Stepwise mutation of an antibody Fv against a Bowmanella N-acetyltransferase

The site on this Bowmanella N-acetyltransferase posed a mixed chemical problem. Aromatic and aliphatic side chains lay among glutamates and glutamines, so a binder had to cover nonpolar surface while supplying partners for charges and amides. All structures and binding effects here were predicted, not measured, and may be mistaken.

Target sequence: MDIRIRPYRADDVEPLYEAVRSSVVHLSTWLPWCSEAYACEDAKAWVQGAANAWQEGSDYRFVIVDRQSGRLLGGVGLNQITEQHKVGCLGYWVRSDAVGQGIAKRAAQLALNYGFTQLGLMRIEILVLVNNLASNKVAVSLGGRLEALQRNKLYHQGQLCDANCYAVIPQDLSL

Starting Fv: VH: EVQLQQSGPVLVKPGASVKISCKASGYTFTSHRMHWVRQSNGKSLEWIGRINPKKGAGSYKHNFKDKASLTVDKSSSTAYMELHSLTSEDSAVYYCARAPFDYWGQGTTLTVSS VL: QAVVTQESALTTSPGETVTLTCRSSTGAITEADNANWVQEKPDHLFTGLIAGASTRLPGVPARFSGSLIGDKAALTITGAQTEDEAIYFCALLWQFQRVFGGGTKLTVL

Residues are numbered sequentially along each chain. Those marked HC (heavy chain) or LC (light chain) belong to the binder, and all others to the target. Each step was compared with the reference, the best design up to that point, which changed only where stated.

Step 1 combined HC p.Ala99Leu/LC p.Ala51Val. HC Ala99 grazed Gln55 and Glu56, and LC Ala51, in the framework, grazed Gln55. The pair was predicted to be a major setback. No reliable complex emerged; larger side chains may have crowded Gln55, although neither mutation was tested alone.

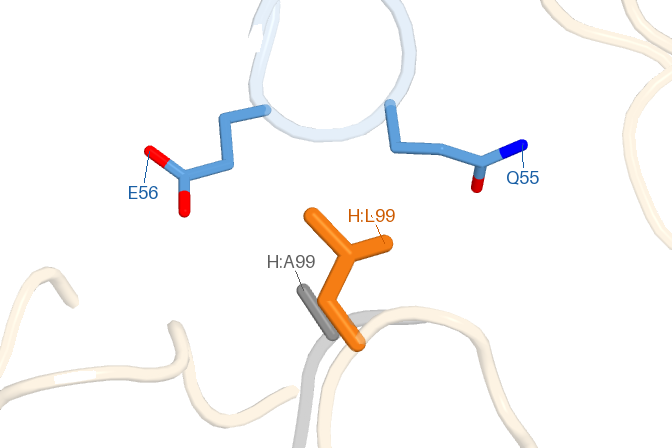
HC p.Ala99Leu near Gln55 and Glu56, with the old side chain gray, the new one orange and target residues blue. Throughout, dashed lines are the polar contacts of just the one model drawn; only those that persist from model to model count as bonds in the text.

Step 2 combined HC p.Gly56Glu/LC p.Gln95Arg. HC Gly56 had no lasting target contact, while LC Gln95 lay against Leu119 and Gly120 and shared a backbone hydrogen bond with Gln118. Engineered into the reference, the mutations were predicted to loosen binding greatly. The Fv could not be placed with confidence, and the effects of the two new charges could not be separated.

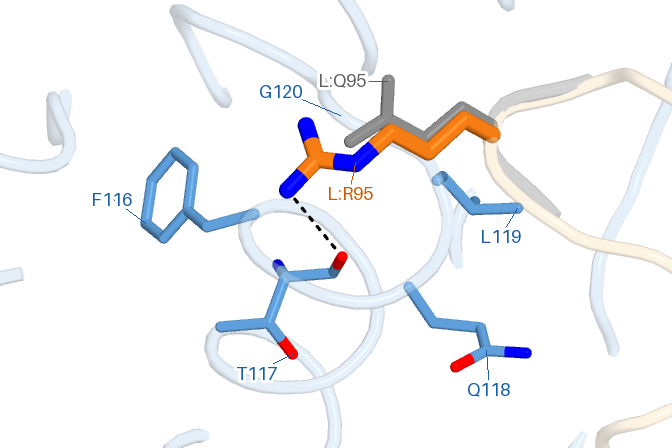
LC p.Gln95Arg beside the stretch from Phe116 to Gly120.

Step 3 introduced LC p.Arg98His at a CDR-L3 residue that only brushed Trp54 and Gln55. The computed result was a steep regression from the reference. No dependable binding geometry was found, which such marginal contacts did not explain.

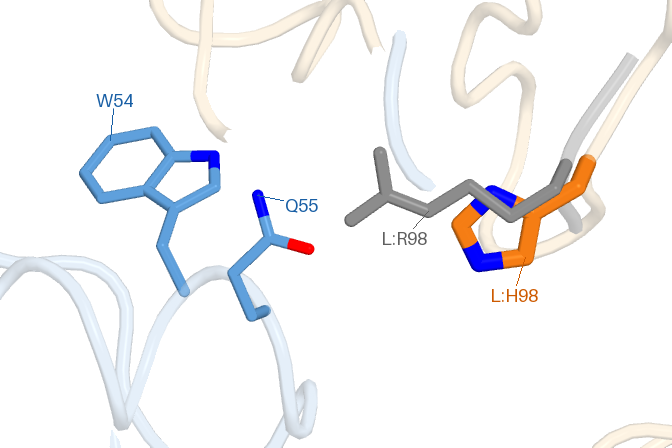
LC p.Arg98His near Trp54 and Gln55, with the variant laid onto the earlier design's pose.

Step 4 introduced LC p.Ala32Met in CDR-L1. The alanine rested against Pro7, Trp54 and Tyr114, and its backbone hydrogen-bonded to Tyr114. Predicted engagement was enhanced, and the variant became the reference. Methionine kept the Pro7 and Tyr114 interactions and reached Ile5 and Phe62, while LC Ala51 settled against Gln55. The long, flexible side chain probably filled nonpolar space beyond alanine's reach.

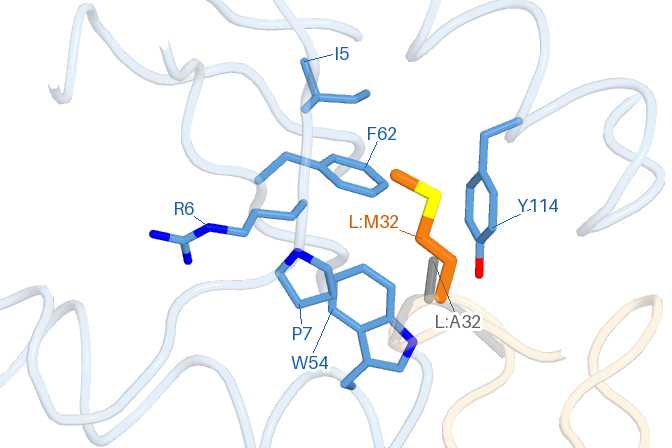
LC p.Ala32Met among Ile5, Pro7, Trp54, Phe62 and Tyr114.

Step 5 introduced HC p.Arg33Glu in CDR-H1. The arginine lay against Glu56, exchanged hydrogen bonds with it and formed a salt bridge with Glu83. The mutation was a severe setback in the prediction. No credible complex remained, presumably because a carboxylate now faced the acidic residues that arginine had complemented.

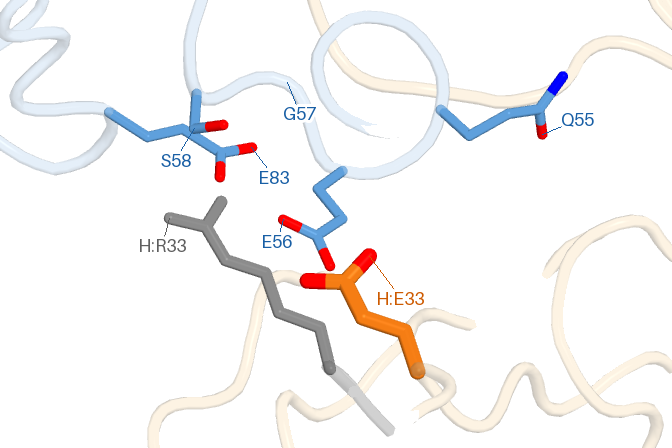
HC p.Arg33Glu with Gln55, Glu56, Ser58 and Glu83.

Step 6 introduced HC p.Pro100Val in CDR-H3, where proline sat against Gln55. Built into the reference, it was predicted to weaken binding sharply. Valine still touched Gln55, and LC Arg98 gained a hydrogen bond there, but LC Ala51 lost that residue and HC Arg50 lost its bond to the Glu56 backbone. Branching close to the main chain may have fitted poorly.

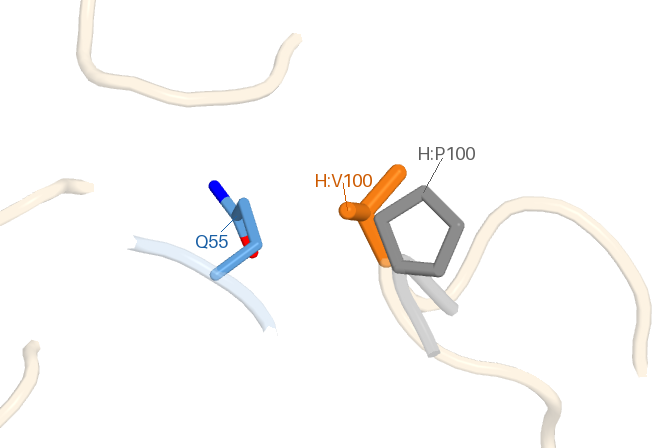
HC p.Pro100Val beside Gln55.

Step 7 combined HC p.Ala57Leu/HC p.Pro100Ser. HC Ala57 made no persistent target contact, and HC Pro100 adjoined Gln55. The computed outcome was an improvement on the reference, and both mutations were carried forward. Serine retained the Gln55 contact, leucine skimmed Gln84, and HC His32 gained a hydrogen bond to Glu56. Small, unbranched serine may have let the loops settle where valine had not, but neither mutation could be credited individually.

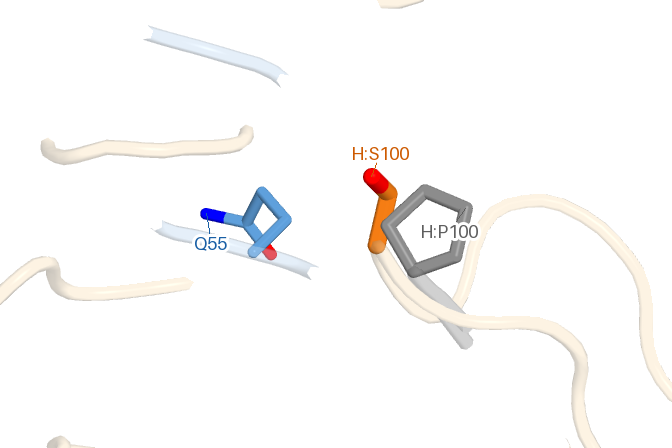
HC p.Pro100Ser beside Gln55.

Step 8 introduced LC p.Phe96Leu in CDR-L3. The phenyl ring contacted Tyr60, Ile81, Glu83, Leu119 and Leu121. Modelled engagement was strengthened, and this design became the reference. Leucine kept Tyr60, Ile81 and Leu119 and added a backbone hydrogen bond with Leu119. LC Leu93 gained contact with Tyr60, LC Gln95 traded its packing for a bond to the Thr117 backbone, and HC Arg50 lost its Glu56 bond. A less bulky hydrophobic residue apparently let the loop seat better.

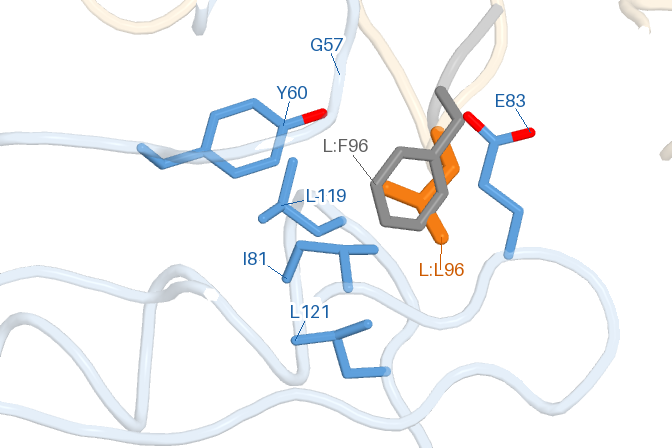
LC p.Phe96Leu among Tyr60, Ile81, Glu83, Leu119 and Leu121.

Step 9 introduced LC p.Trp94Asn, replacing an indole that lay against Gln118. This was predicted to be a large setback. Asparagine scarcely reached Gln118, LC Met32 and LC Leu93 both lost contact with Trp54, and LC Leu93 also left Tyr60. New hydrogen bonds formed elsewhere, including one from LC Gln95 to Tyr60, but seemingly did not compensate. The tryptophan may have braced the neighboring nonpolar contacts.

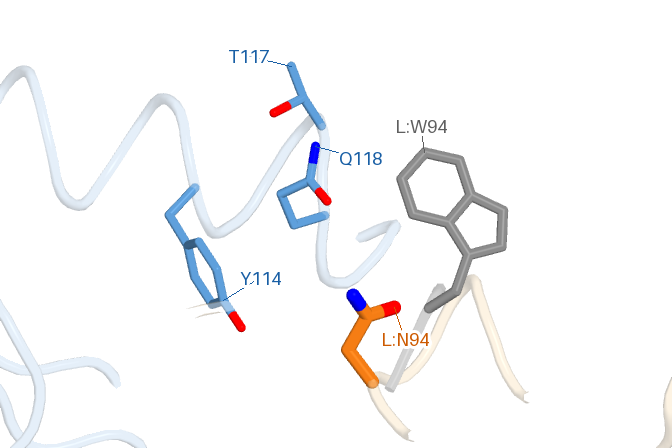
LC p.Trp94Asn near Tyr114, Thr117 and Gln118.

Step 10 introduced LC p.Leu96Thr. The leucine touched Tyr60, Ile81 and Leu119 and bonded to the last through its backbone. Placed in the reference, the mutation loosened predicted binding. Threonine retained only the packing against Leu119, although the heavy chain gained contacts with Ser58 and Glu83. It was probably too short and polar to cover this patch.

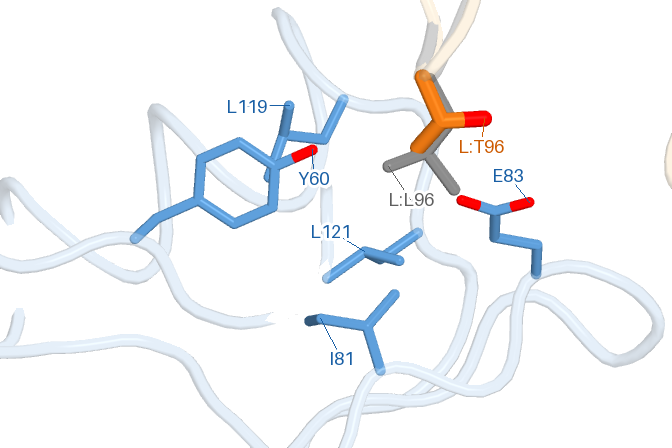
LC p.Leu96Thr among Tyr60, Ile81, Leu119 and Leu121.

Step 11 combined HC p.Arg50Glu/LC p.Leu93Ile. HC Arg50 formed a salt bridge with Glu83; LC Leu93 nestled against Trp54, Tyr60 and Leu119, with a backbone hydrogen bond to Gln118. The prediction was a pronounced regression from the reference. No trustworthy complex was obtained. Repulsion from Glu83 was a plausible cause, but isoleucine's different shape could also have contributed.

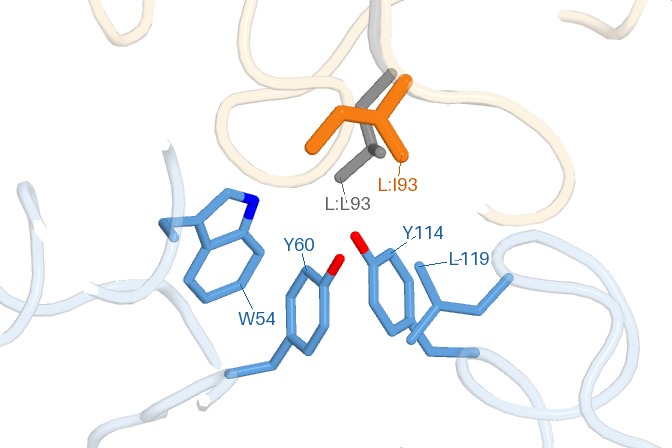
LC p.Leu93Ile among Trp54, Tyr60, Tyr114 and Leu119.

Step 12 introduced LC p.Leu96Met, again replacing the leucine that met Tyr60, Ile81 and Leu119. Predicted engagement was essentially preserved, and leucine stayed in the reference. Methionine lay against Glu83, Leu119 and Leu121; HC Arg50 regained its Glu56 bond, while LC Leu93 lost Tyr60. A hydrophobic chain of similar size seemed to exchange one set of contacts for a comparable one.

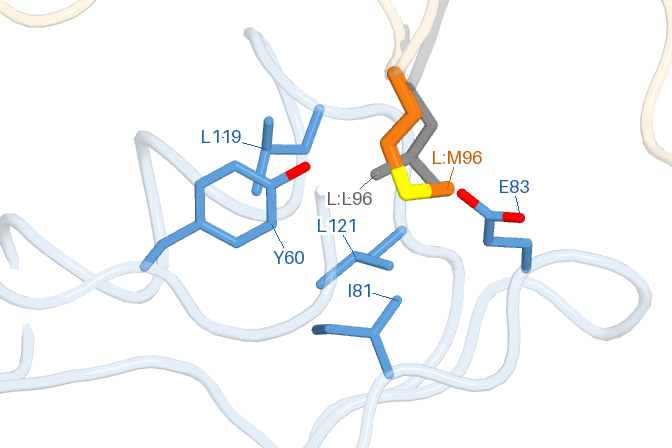
LC p.Leu96Met among Tyr60, Ile81, Glu83, Leu119 and Leu121.

Step 13 introduced LC p.Leu93Thr at the residue bridging Trp54, Tyr60 and Leu119. The mutation was a predicted setback. Threonine only skimmed Tyr60 and Leu119, losing Trp54 and the backbone bond to Gln118. The heavy chain gained contacts with Gly57, Ser58 and Glu83, which apparently could not offset the lost nonpolar reach.

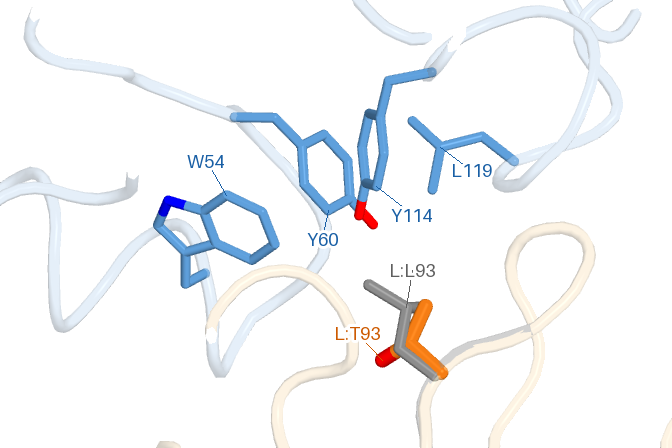
LC p.Leu93Thr among Trp54, Tyr60, Tyr114 and Leu119.

Step 14 introduced LC p.Leu93Tyr at the same position between Trp54, Tyr60 and Leu119. Engineered into the reference, it loosened modelled binding considerably. Tyrosine touched Tyr60 and Leu119 and hydrogen-bonded to Tyr60, but LC Met32 lost Trp54, and LC Leu96 lost Tyr60 and Ile81. The ring was probably too large, displacing its neighbors.

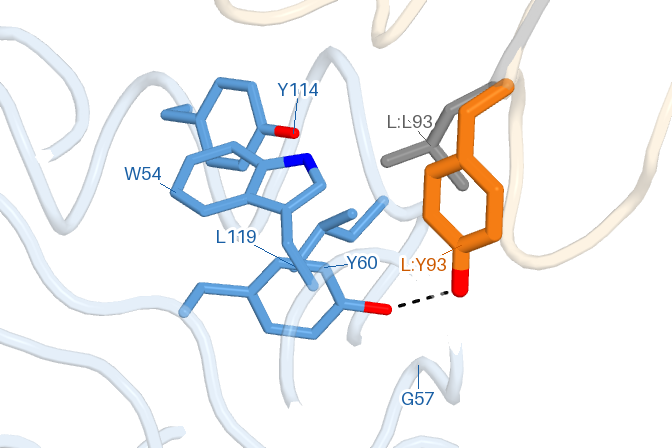
LC p.Leu93Tyr among Trp54, Gly57, Tyr60, Tyr114 and Leu119.

Step 15 combined LC p.Leu93Ser/LC p.Leu96Ser, replacing leucines that together covered Trp54, Tyr60, Ile81 and Leu119. The computed outcome was a marked regression from the reference. LC Ser93 made no lasting contact, and LC Ser96 only hydrogen-bonded to the Leu119 backbone. LC Trp94 and LC Gln95 lost their interactions with Thr117 and Gln118, suggesting that the loop had relied on its nonpolar anchors.

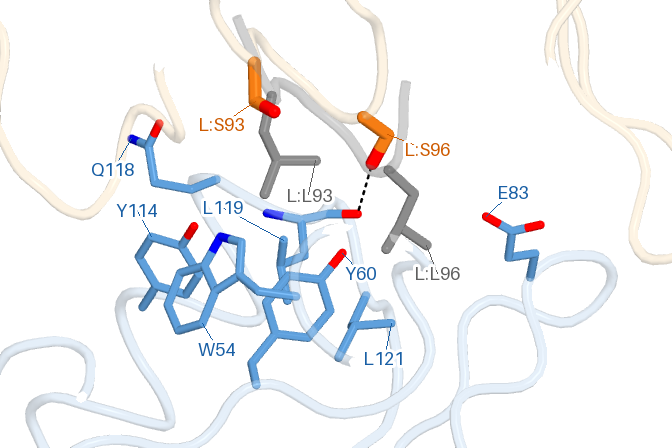
LC p.Leu93Ser/LC p.Leu96Ser with Trp54, Tyr60, Gln118, Leu119 and Leu121.

Step 16 combined HC p.Gly58Arg/LC p.Leu93Ala. HC Gly58 grazed Gln84, and LC Leu93 contacted Trp54, Tyr60, Gln118 and Leu119. Predicted engagement was badly impaired. Neither new residue held a target contact. Alanine probably left the leucine's space unfilled, although a cost from the arginine could not be excluded.

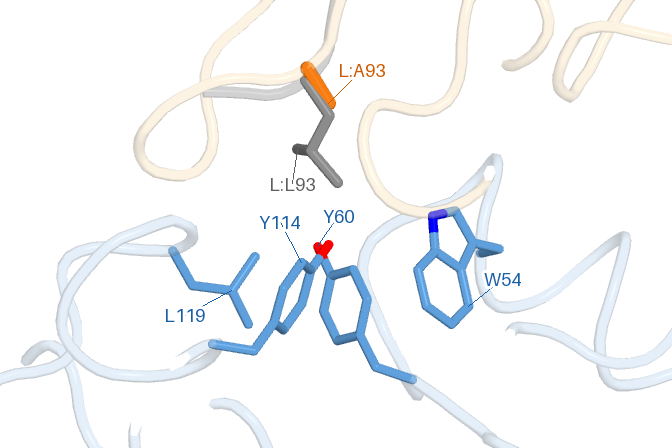
LC p.Leu93Ala among Trp54, Tyr60, Tyr114 and Leu119.

Step 17 introduced LC p.Leu93Val in place of the leucine lying against Trp54, Tyr60 and Leu119. It was predicted to be a substantial setback. Valine kept the backbone bond to Gln118 but none of the packing, suggesting that hydrophobicity was insufficient without leucine's length. The contacts did not fully explain why it fared worse than threonine.

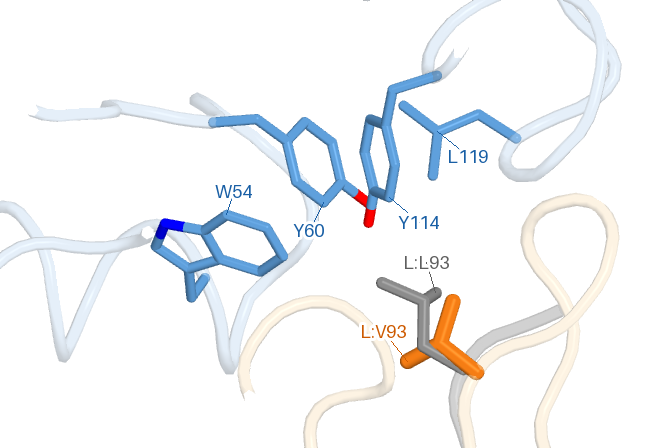
LC p.Leu93Val among Trp54, Tyr60, Tyr114 and Leu119.

The best design overall was that of step 8, carrying HC p.Ala57Leu/HC p.Pro100Ser/LC p.Ala32Met/LC p.Phe96Leu. It was predicted to bind far better than the starting Fv, with a confidently modelled interface.

Final Fv: VH: EVQLQQSGPVLVKPGASVKISCKASGYTFTSHRMHWVRQSNGKSLEWIGRINPKKGLGSYKHNFKDKASLTVDKSSSTAYMELHSLTSEDSAVYYCARASFDYWGQGTTLTVSS VL: QAVVTQESALTTSPGETVTLTCRSSTGAITEMDNANWVQEKPDHLFTGLIAGASTRLPGVPARFSGSLIGDKAALTITGAQTEDEAIYFCALLWQLQRVFGGGTKLTVL

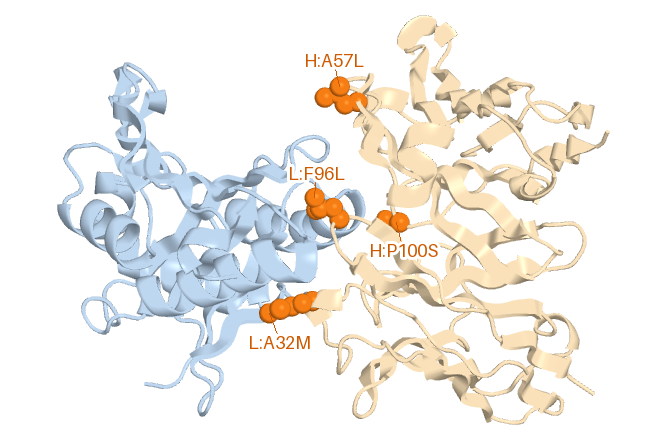
The final complex, with the target pale blue, the binder pale orange and side chains differing from the start as orange spheres.

Taken together, the predictions favored well-fitted hydrophobic side chains on the light chain: methionine at LC 32 reaching Ile5 and Phe62, leucine at LC 93 spanning Trp54, Tyr60 and Leu119, and leucine or methionine at LC 96 beside Leu119. Tryptophan was preferred at LC 94 against Gln118. On the heavy chain, they favored arginine at HC 33 facing Glu56 and Glu83, and probably at HC 50 facing Glu83. Serine at HC 100 and leucine at HC 57 were supported only as a pair. The salt bridge from LC Glu31 to Arg9 and the hydrogen bonds from LC Asp33 to Gln118 and from LC Asn34 and LC Asn36 to Gln55 persisted but were never tested. The predictions argued against acidic residues opposite the target's glutamates, histidine at LC 98, valine at HC 100 and, tentatively, added bulk around Gln55. They also disfavored short or aromatic side chains at LC 93 and LC 96, and polar replacements that offered hydrogen bonds at the expense of nonpolar contact.